# Design review: a minibinder for a Flavobacteriales multi-ubiquitin domain-containing protein

Target sequence: MGKFIFKVNRQKFESVSAIITGKEILEKADLLPVEDYELLIKVNEKGFEPVQLDEEINLKGAGIEGFFAKPYKKLIIYVDDEPVEVDECFLTPNEILTASGKNASGFYLKQISGHREISYKNDREHKVAIKNGLKFSSCKLEPTTVS

Starting binder sequence: GQAELEAEEARGSAEDDAFIANMYKLLSKAEEFSLEELLELLAMAQQKKEELKARVLRLGRWTKAARSNKERFNINIFVLQVTIKQKKKQLAAQ

Here is the predicted structure of the unmutated complex.
């Protein structure tokens, strides 16, 4: 039963509890470590207010329009072992390729974590939660024959 | 002189405050705007931020109001950029 929808940067996430902390919001959005990100709440037509990590938010509260997260400082990721500075919490593989100076139409992206790889060859619009130290490689697309 | 520059800053800060308040209302409905409308709003917010910075440079110091409004412009610009990105994704999926 208990399923509560909330948004971070216009993306939907779910909580099993109506009461969620700022830390838990960032954890659900896979924005880690949570201390790297500023979290804001928008309520009705009012402005934006910071949400502290230990602050409890009642998701059933009237007028909650959503949450917005941004890094406090530019994040550093690596594409083909070269550092790339980014200032967004979510980037697609195409956007990561472009940020690294690659033409996204000629390449696909892999994410490397230790001995594991995640290929985004067939998932180019996946929104990747960006964290300091993420490692990627660019891979050249094979020409395809169109008949 | 200095009194004229301070009056200019006070008027500019009041105008910026009104613009920001109206933007908060528009941002409540931001997903209903077209991409072109969102881009126009972004350009307006960016221009207002540049005008605030220019007034501060002429005055020679940051007032409390100007510092506050600079951050509020930064937040509005950021939220517009997030919204524009989502709108582009939605249009590409049609």
């Amino acid at each position: 039963m208990g399923k509560f929808i909330f948004k971070v940067n216009r993306q939907k996430f779910e909580s099993v509890s109506a009461i969620i902390t700022g830390k838990e919001i960032l954890e659900k959005a896979d924005l880690l470590p949570v201390e790297d990100y500023e979290l804001l709440i928008k309520v009705n037509e009012k402005g934006f207010e910071p949400v502290q990590l230990d602050e409890e938010i009642n998701l059933k509260g009237a007028g909650i329009e959503g949450f917005f997260a941004k890094p406090y400082k530019k994040l550093i990721i690596y594409v083909d072992d070269e550092p790339v500075e980014v200032d967004e919490c979510f980037l697609t593989p195409n956007e990561i390729l472009t940020a690294s100076g690659k033409n996204a139409s000629g390449f696909y992206l892999k994410q490397i974590s230790g001995h594991r790889e995640i290929s985004y060859k067939n998932d180019r619009e996946h929104k990747v939660a960006i964290k300091n130290g993420l490692k990627f490689s660019s891979c050249k697309l094979e020409p395809t024959t169109v008949s | 002189g200095q009194a004229e520059l301070e009056a200019e800053e006070a008027r500019g800060s009041a105008e910026d405050d009104a613009f920001i308040a109206n933007m908060y209302k528009l941002l409540s409905k931001a997903e209903e705007f077209s991409l072109e409308e969102l881009l126009e709003l972004l350009a307006m917010a960016q221009q207002k931020k540049e005008e605030l910075k220019a007034r501060v440079l002429r005055l020679g110091r940051w007032t409390k109001a100007a510092r506050s409004n600079k951050e509020r412009f930064n937040i509005n610009i950021f939220v517009l950029q997030v919204t524009i990105k989502q709108k582009k994704k939605q249009l590409a999926a049609q």

The target was a multi-ubiquitin domain-containing protein from Flavobacteriales, possibly a single domain of it, and the binder was a helical protein of 94 residues. Nothing was measured in the laboratory: all structures and effects on binding are computational predictions.

The starting binder met the target through helices 1 and 3. Helix 1 lay against the target's Lys42–Phe48 stretch and reached its Lys7, Arg10 and Glu65. Helix 3 covered the target's Leu40, Phe48 and Phe68–Lys70, passed Arg10, and ended near Glu88, Glu95 and Lys127. Each trial made substitutions in the current lead, the best binder up to that point, and was compared with it.

## 1. D17N/Q86H

Predicted affinity increased with D17N/Q86H, which became the current lead. In helix 3, His86 packed on the target's Arg10 as Gln86 had, but gave up a hydrogen bond to the target's Lys127. Position 17 in helix 1 had no stable contact before or after. The binder's Val82 gained packing on the target's Phe68, while its Glu31 lost salt bridges to Lys7 and Arg10. These mixed changes did not clearly explain the gain.

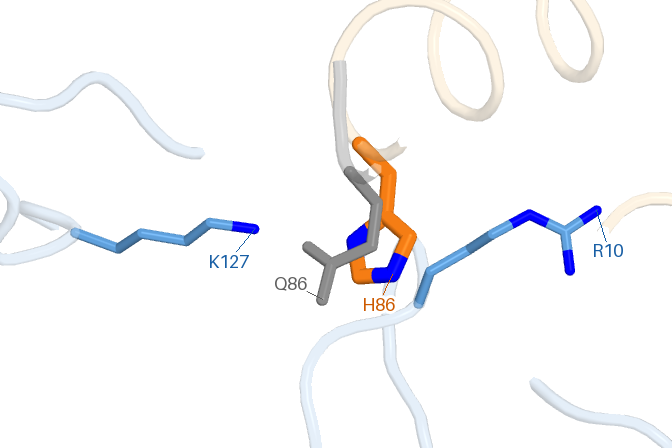
Q86H near the target's Arg10 and Lys127, with the old side chain gray, the new one orange and target residues blue. These views use one predicted model apiece and draw its polar contacts as dashes; the text follows the consensus of the predictions, so the two can differ.

## 2. A30E/F78Y

A30E/F78Y left predicted affinity essentially unchanged and was not kept. Ala30 in helix 1 had only grazed the target's Arg10, whereas Glu30 packed against it and formed a salt bridge. In helix 3, Tyr78 hydrogen-bonded to the target's Asn9 and Ala69 backbone but lost Phe78's packing on Phe68. That loss, and the binder's Glu71 approaching the target's like-charged Glu38, may have offset the new bonds.

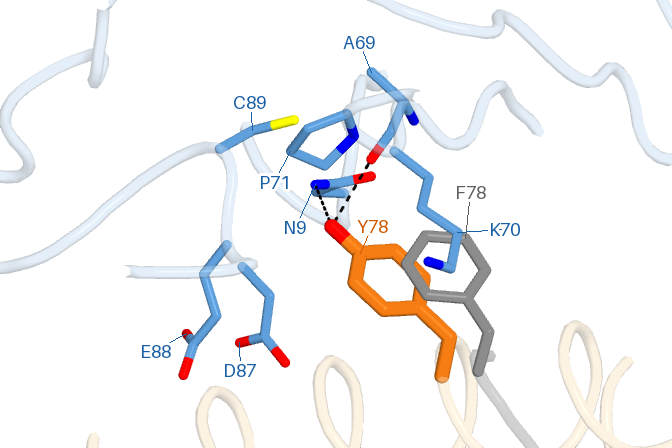
F78Y among target residues including Asn9, Ala69 and Lys70.

## 3. V82A/T83H/K89Y

V82A/T83H/K89Y was far inferior by the score, and no reliable binding pose emerged. In the current lead, Val82 packed on the target's Asn9 and Phe68, Thr83 hydrogen-bonded to its Arg10, and Lys89 rested on its Lys127. A smaller side chain at 82 and bulkier ones at 83 and 89 may have spoiled the fit of helix 3.

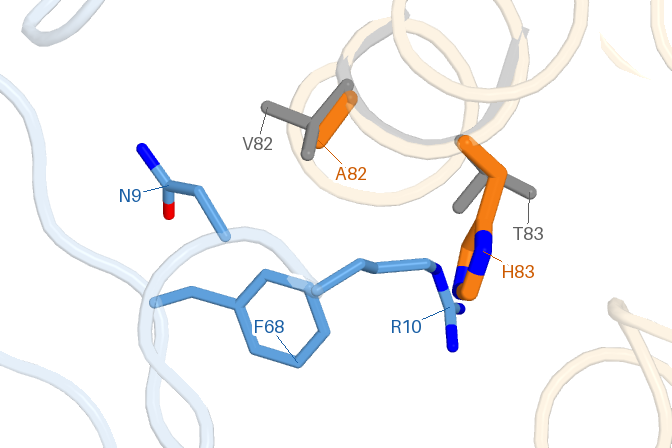
V82A/T83H laid onto the earlier design's pose, with the target's Asn9, Arg10 and Phe68.

## 4. L27K/A30G/F78M

L27K/A30G/F78M was predicted to diminish binding sharply and could not be placed on the target with confidence. Lysine introduced a charge where Leu27 had packed on the target's Phe48, and glycine tends to weaken a helix. Methionine replaced a ring that had lain on the target's Phe68, Ala69 and Lys70. Any of these could have contributed.

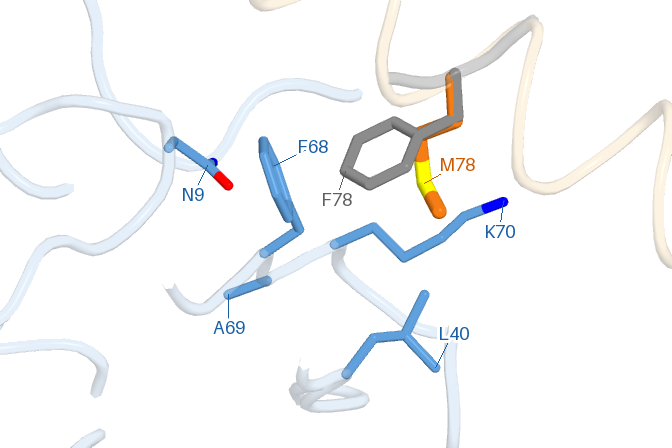
F78M laid onto the earlier design's pose, near the target's Phe68, Ala69 and Lys70.

## 5. R67K/R72K/Q81K

R67K/R72K/Q81K proved superior by the score and was carried forward. None of these helix 3 positions touched the target consistently, before or after. The only interface change was that the binder's Phe78 stopped packing on the target's Ala69, so the contacts did not account for the improvement.

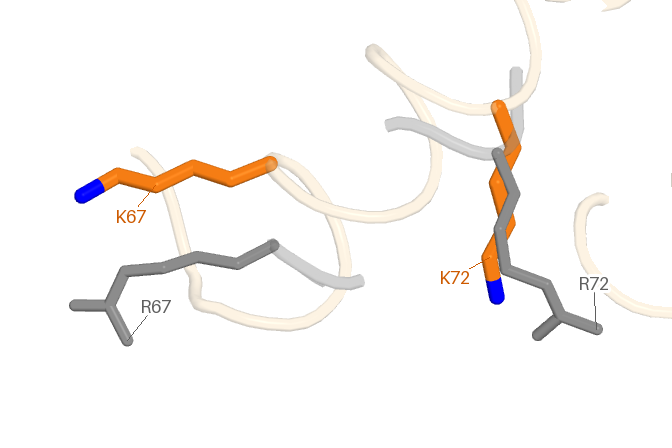
R67K/R72K, with no target residue close enough to be drawn.

## 6. Y24L/K25D/F78M

With Y24L/K25D/F78M, predicted affinity decreased steeply. Tyr24 in helix 1 had packed along the target's Lys46, Gly47 and Phe48 while its backbone hydrogen-bonded to Lys42. Leu24 retained only the Gly47 and Phe48 contacts. Asp25 put a negative charge beside the target's Glu45, where Lys25 had packed, which was probably repulsive. Met78 preserved packing on the target's Phe68 and Lys70, although the binder's Val82 lost Phe68.

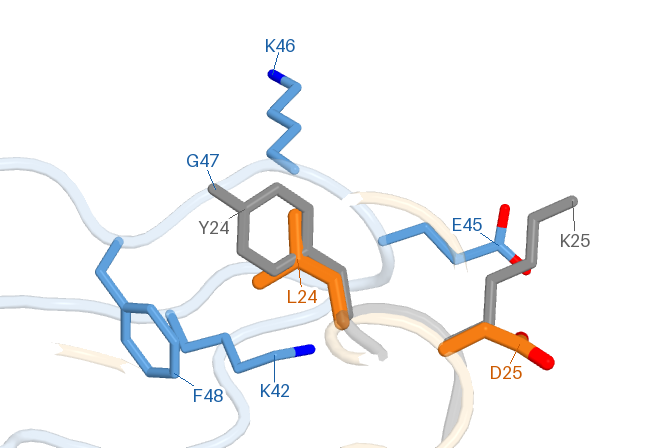
Y24L/K25D beside the target's Lys42 and Glu45–Phe48.

## 7. Y24N/V79Y/K85A

Y24N/V79Y/K85A came out far inferior by the score. Asn24 kept the backbone hydrogen bond to the target's Lys42 but no longer packed on Phe48. Tyr79 maintained valine's packing on the target's Phe48 and Phe68 and added a hydrogen bond to Arg10. Ala85 gave up Lys85's salt bridges to the target's Glu88 and Glu95 and its hydrogen bond to the Phe90 backbone. The losses at 24 and 85 plausibly outweighed the added bond.

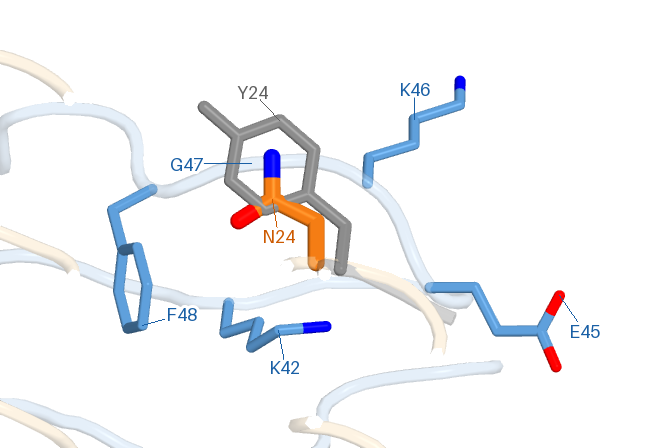
Y24N beside the target's Lys42 and Glu45–Phe48.

## 8. Y24F/A30P/F78W

Y24F/A30P/F78W brought a large decrease in predicted affinity. Phe24, despite keeping a ring, lost the target's Lys42 and Lys46, and the binder's Leu27 came off Phe48. Pro30 packed on the target's Arg10, but proline lacks the backbone amide hydrogen a helix needs and may have distorted helix 1. Trp78 added contacts with the target's Leu40 and Ala69, yet these did not rescue the variant.

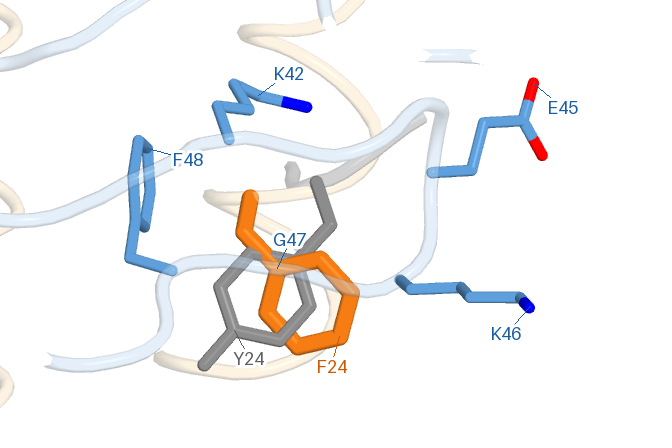
Y24F beside the target's Lys42 and Glu45–Phe48.

## 9. A30Y/T83D/K89R

A30Y/T83D/K89R was predicted to boost binding and became the current lead. Tyr30 packed on the target's Arg10, which alanine had scarcely reached, and Asp83 replaced threonine's hydrogen bond and packing there with a salt bridge. The backbone of the binder's Leu27 also gained a hydrogen bond to Arg10.

Lys89 had sat against the target's like-charged Lys127. Arg89 still packed there, but also reached Thr92, formed a salt bridge with Glu95 and took over the binder Lys85's hydrogen bond to the Phe90 backbone. Better charge pairing at both sites probably helped, even though the binder's Phe78 and Val82 lost contact with the target's Phe68.

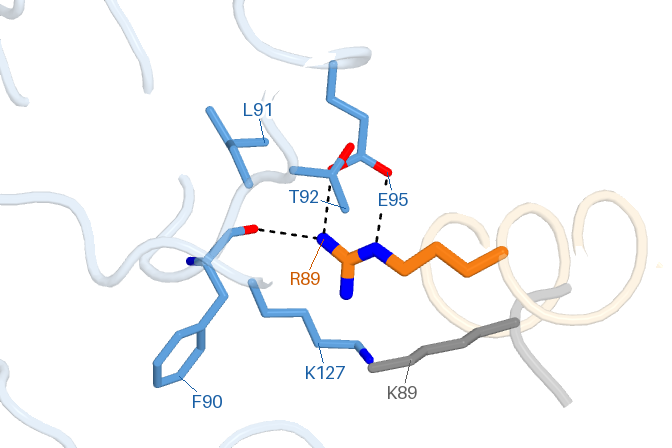
K89R with the target's Phe90, Thr92, Glu95 and Lys127.

## 10. K70H/D83T/R89K

Predicted affinity decreased greatly with K70H/D83T/R89K, which had no dependable pose. The binder's Lys70 in helix 3 had made no lasting target contact. The other substitutions reverted the residues that formed salt bridges with the target's Arg10 and Glu95, making those bridges the more likely source of the loss.

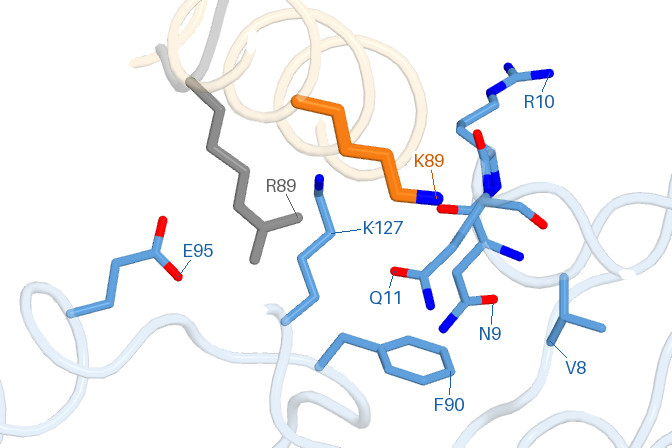
R89K laid onto the earlier design's pose, near the target's Phe90, Glu95 and Lys127.

## 11. F73H/D83T/R89K

F73H/D83T/R89K was far inferior by the score, with its placement on the target uncertain. It repeated the reversions at the positions facing the target's Arg10 and Glu95. Phe73 in helix 3 had no regular target contact, though a more polar histidine could have affected the binder's own packing.

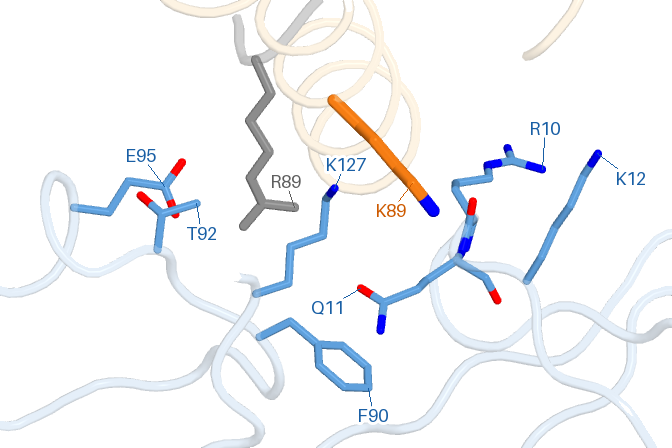
R89K laid onto the earlier design's pose, near the target's Thr92, Glu95 and Lys127.

## 12. K48F/D83T

K48F/D83T was predicted to diminish binding severely, and no trustworthy pose was found. The binder's Lys48, in helix 2, was not part of the interface. With Arg89 retained, suspicion fell on removing Asp83's negative charge from beside the target's Arg10, although an indirect effect of K48F remained possible.

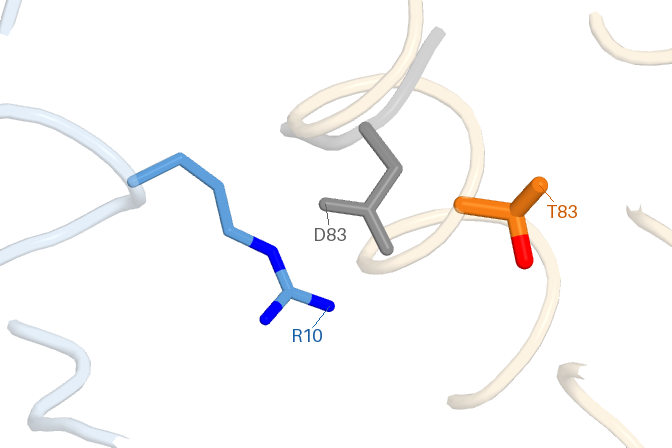
D83T laid onto the earlier design's pose, with the target's Arg10.

## 13. Y30A/R89K

Y30A/R89K was inferior by the score, though it retained a pose. Ala30 made only glancing contact with the target's Arg10, and the binder's Leu27 lost its backbone hydrogen bond there. Lys89 lost the target's Phe90, Thr92 and Glu95 and was left beside the positive Lys127. The binder's Lys85 regained its bonds to Phe90 and Glu95, perhaps softening the loss. Since Asp83 remained, Tyr30, Arg89 or both evidently contributed to the current lead.

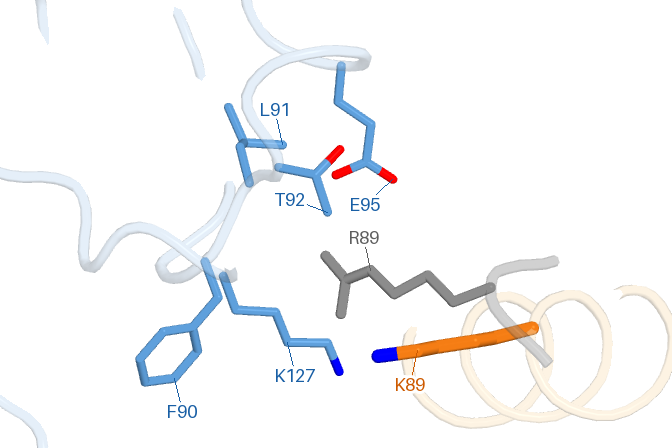
R89K with the target's Phe90, Thr92, Glu95 and Lys127.

## 14. I20F/E71K/F73H

For I20F/E71K/F73H, predicted affinity decreased drastically and the pose was unresolved. Neither Ile20 in helix 1 nor Glu71 and Phe73 in helix 3 had held a stable target contact, so the contacts offered no explanation. Added bulk, a reversed charge or a more polar ring may have disturbed the arrangement of the helices.

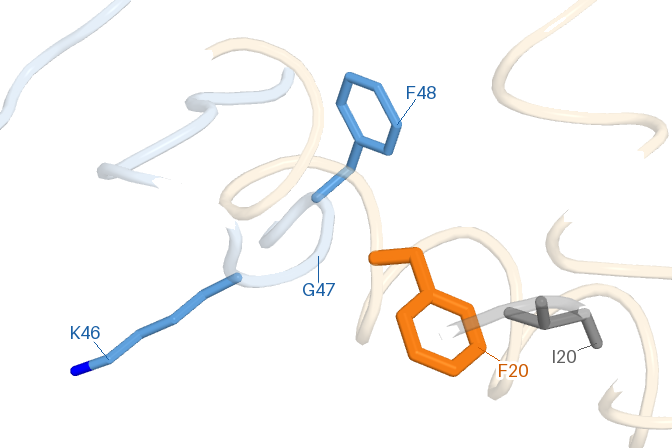
I20F laid onto the earlier design's pose, near the target's Lys46, Gly47 and Phe48.

## 15. G1S/D83T/L91I

G1S/D83T/L91I was far inferior by the score and yielded no convincing pose. The substitutions at the binder's N-terminus and at Leu91 in helix 3 were mild and involved no persistent target contact. Losing Asp83's salt bridge to the target's Arg10 was therefore the most plausible cause.

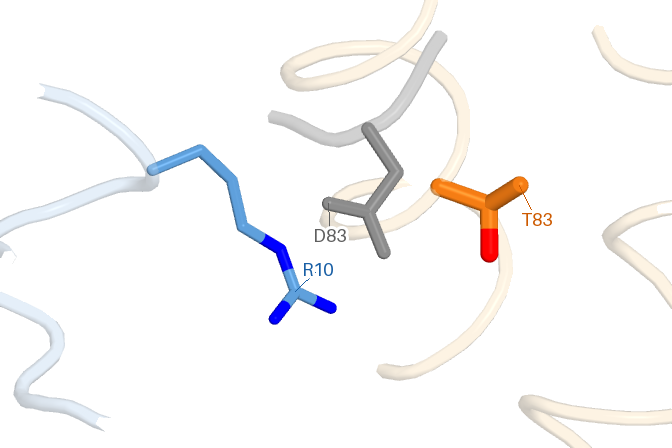
D83T laid onto the earlier design's pose, with the target's Arg10.

## 16. F73H/D83T

F73H/D83T was predicted to diminish binding heavily, again without a reliable pose. Threonine could not supply Asp83's charge to the target's Arg10. However, F73H had also appeared in trial 14, which fared as badly with Asp83 intact, so either substitution could have been responsible.

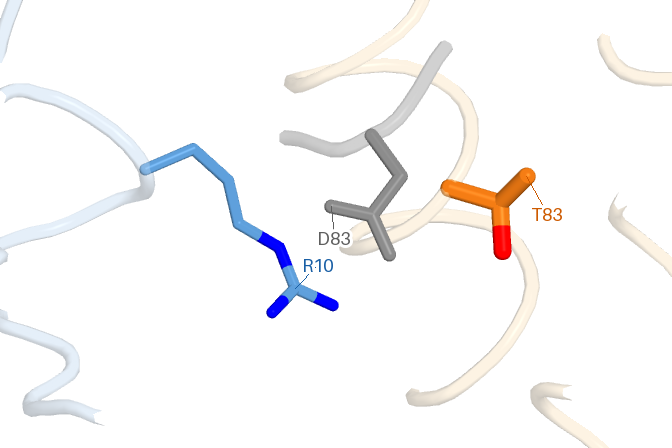
D83T laid onto the earlier design's pose, with the target's Arg10.

## The best design and what the predictions favor

The best design came from trial 9 and carried D17N/A30Y/R67K/R72K/Q81K/T83D/Q86H/K89R. It was far superior to the start by the score, and its interface was predicted with confidence.

Final binder sequence: GQAELEAEEARGSAEDNAFIANMYKLLSKYEEFSLEELLELLAMAQQKKEELKARVLRLGRWTKAAKSNKEKFNINIFVLKVDIKHKKRQLAAQ

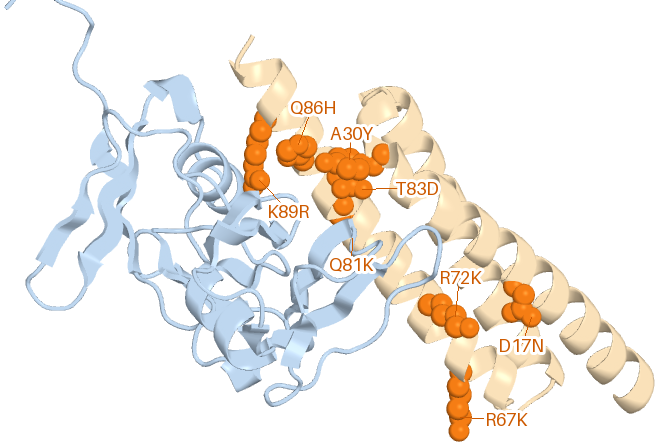
The final complex, with the target pale blue, the binder pale orange and side chains that differ from the start as orange spheres.

The predictions favor surrounding the target's Arg10 with an aspartate at binder position 83 and ring side chains at 30 and 86. Every reversion of Asp83 lost the pose, although none was tested alone and earlier leads had tolerated threonine. Near the target's Glu88 and Glu95, long positive side chains appear to suit positions 85 and 89.

The predictions also favor keeping the binder's Tyr24, Leu27, Ile75 and Val79 as hydrophobic cover for the target's Phe48, with Ser28 hydrogen-bonding to Lys42, Asn44 and Glu65. Phe78 suits the target's Ala69–Pro71 surface, and tyrosine there was tolerated alongside A30E.

Because substitutions always came in groups, the warnings are inferences. The predictions argue against replacing Tyr24, a charge at 27, an acid at 25 facing the target's Glu45, glycine or proline at 30, and shrinking Val82 or Lys85. Positions without target contacts also deserve care, since changing them alone moved predicted affinity in both directions.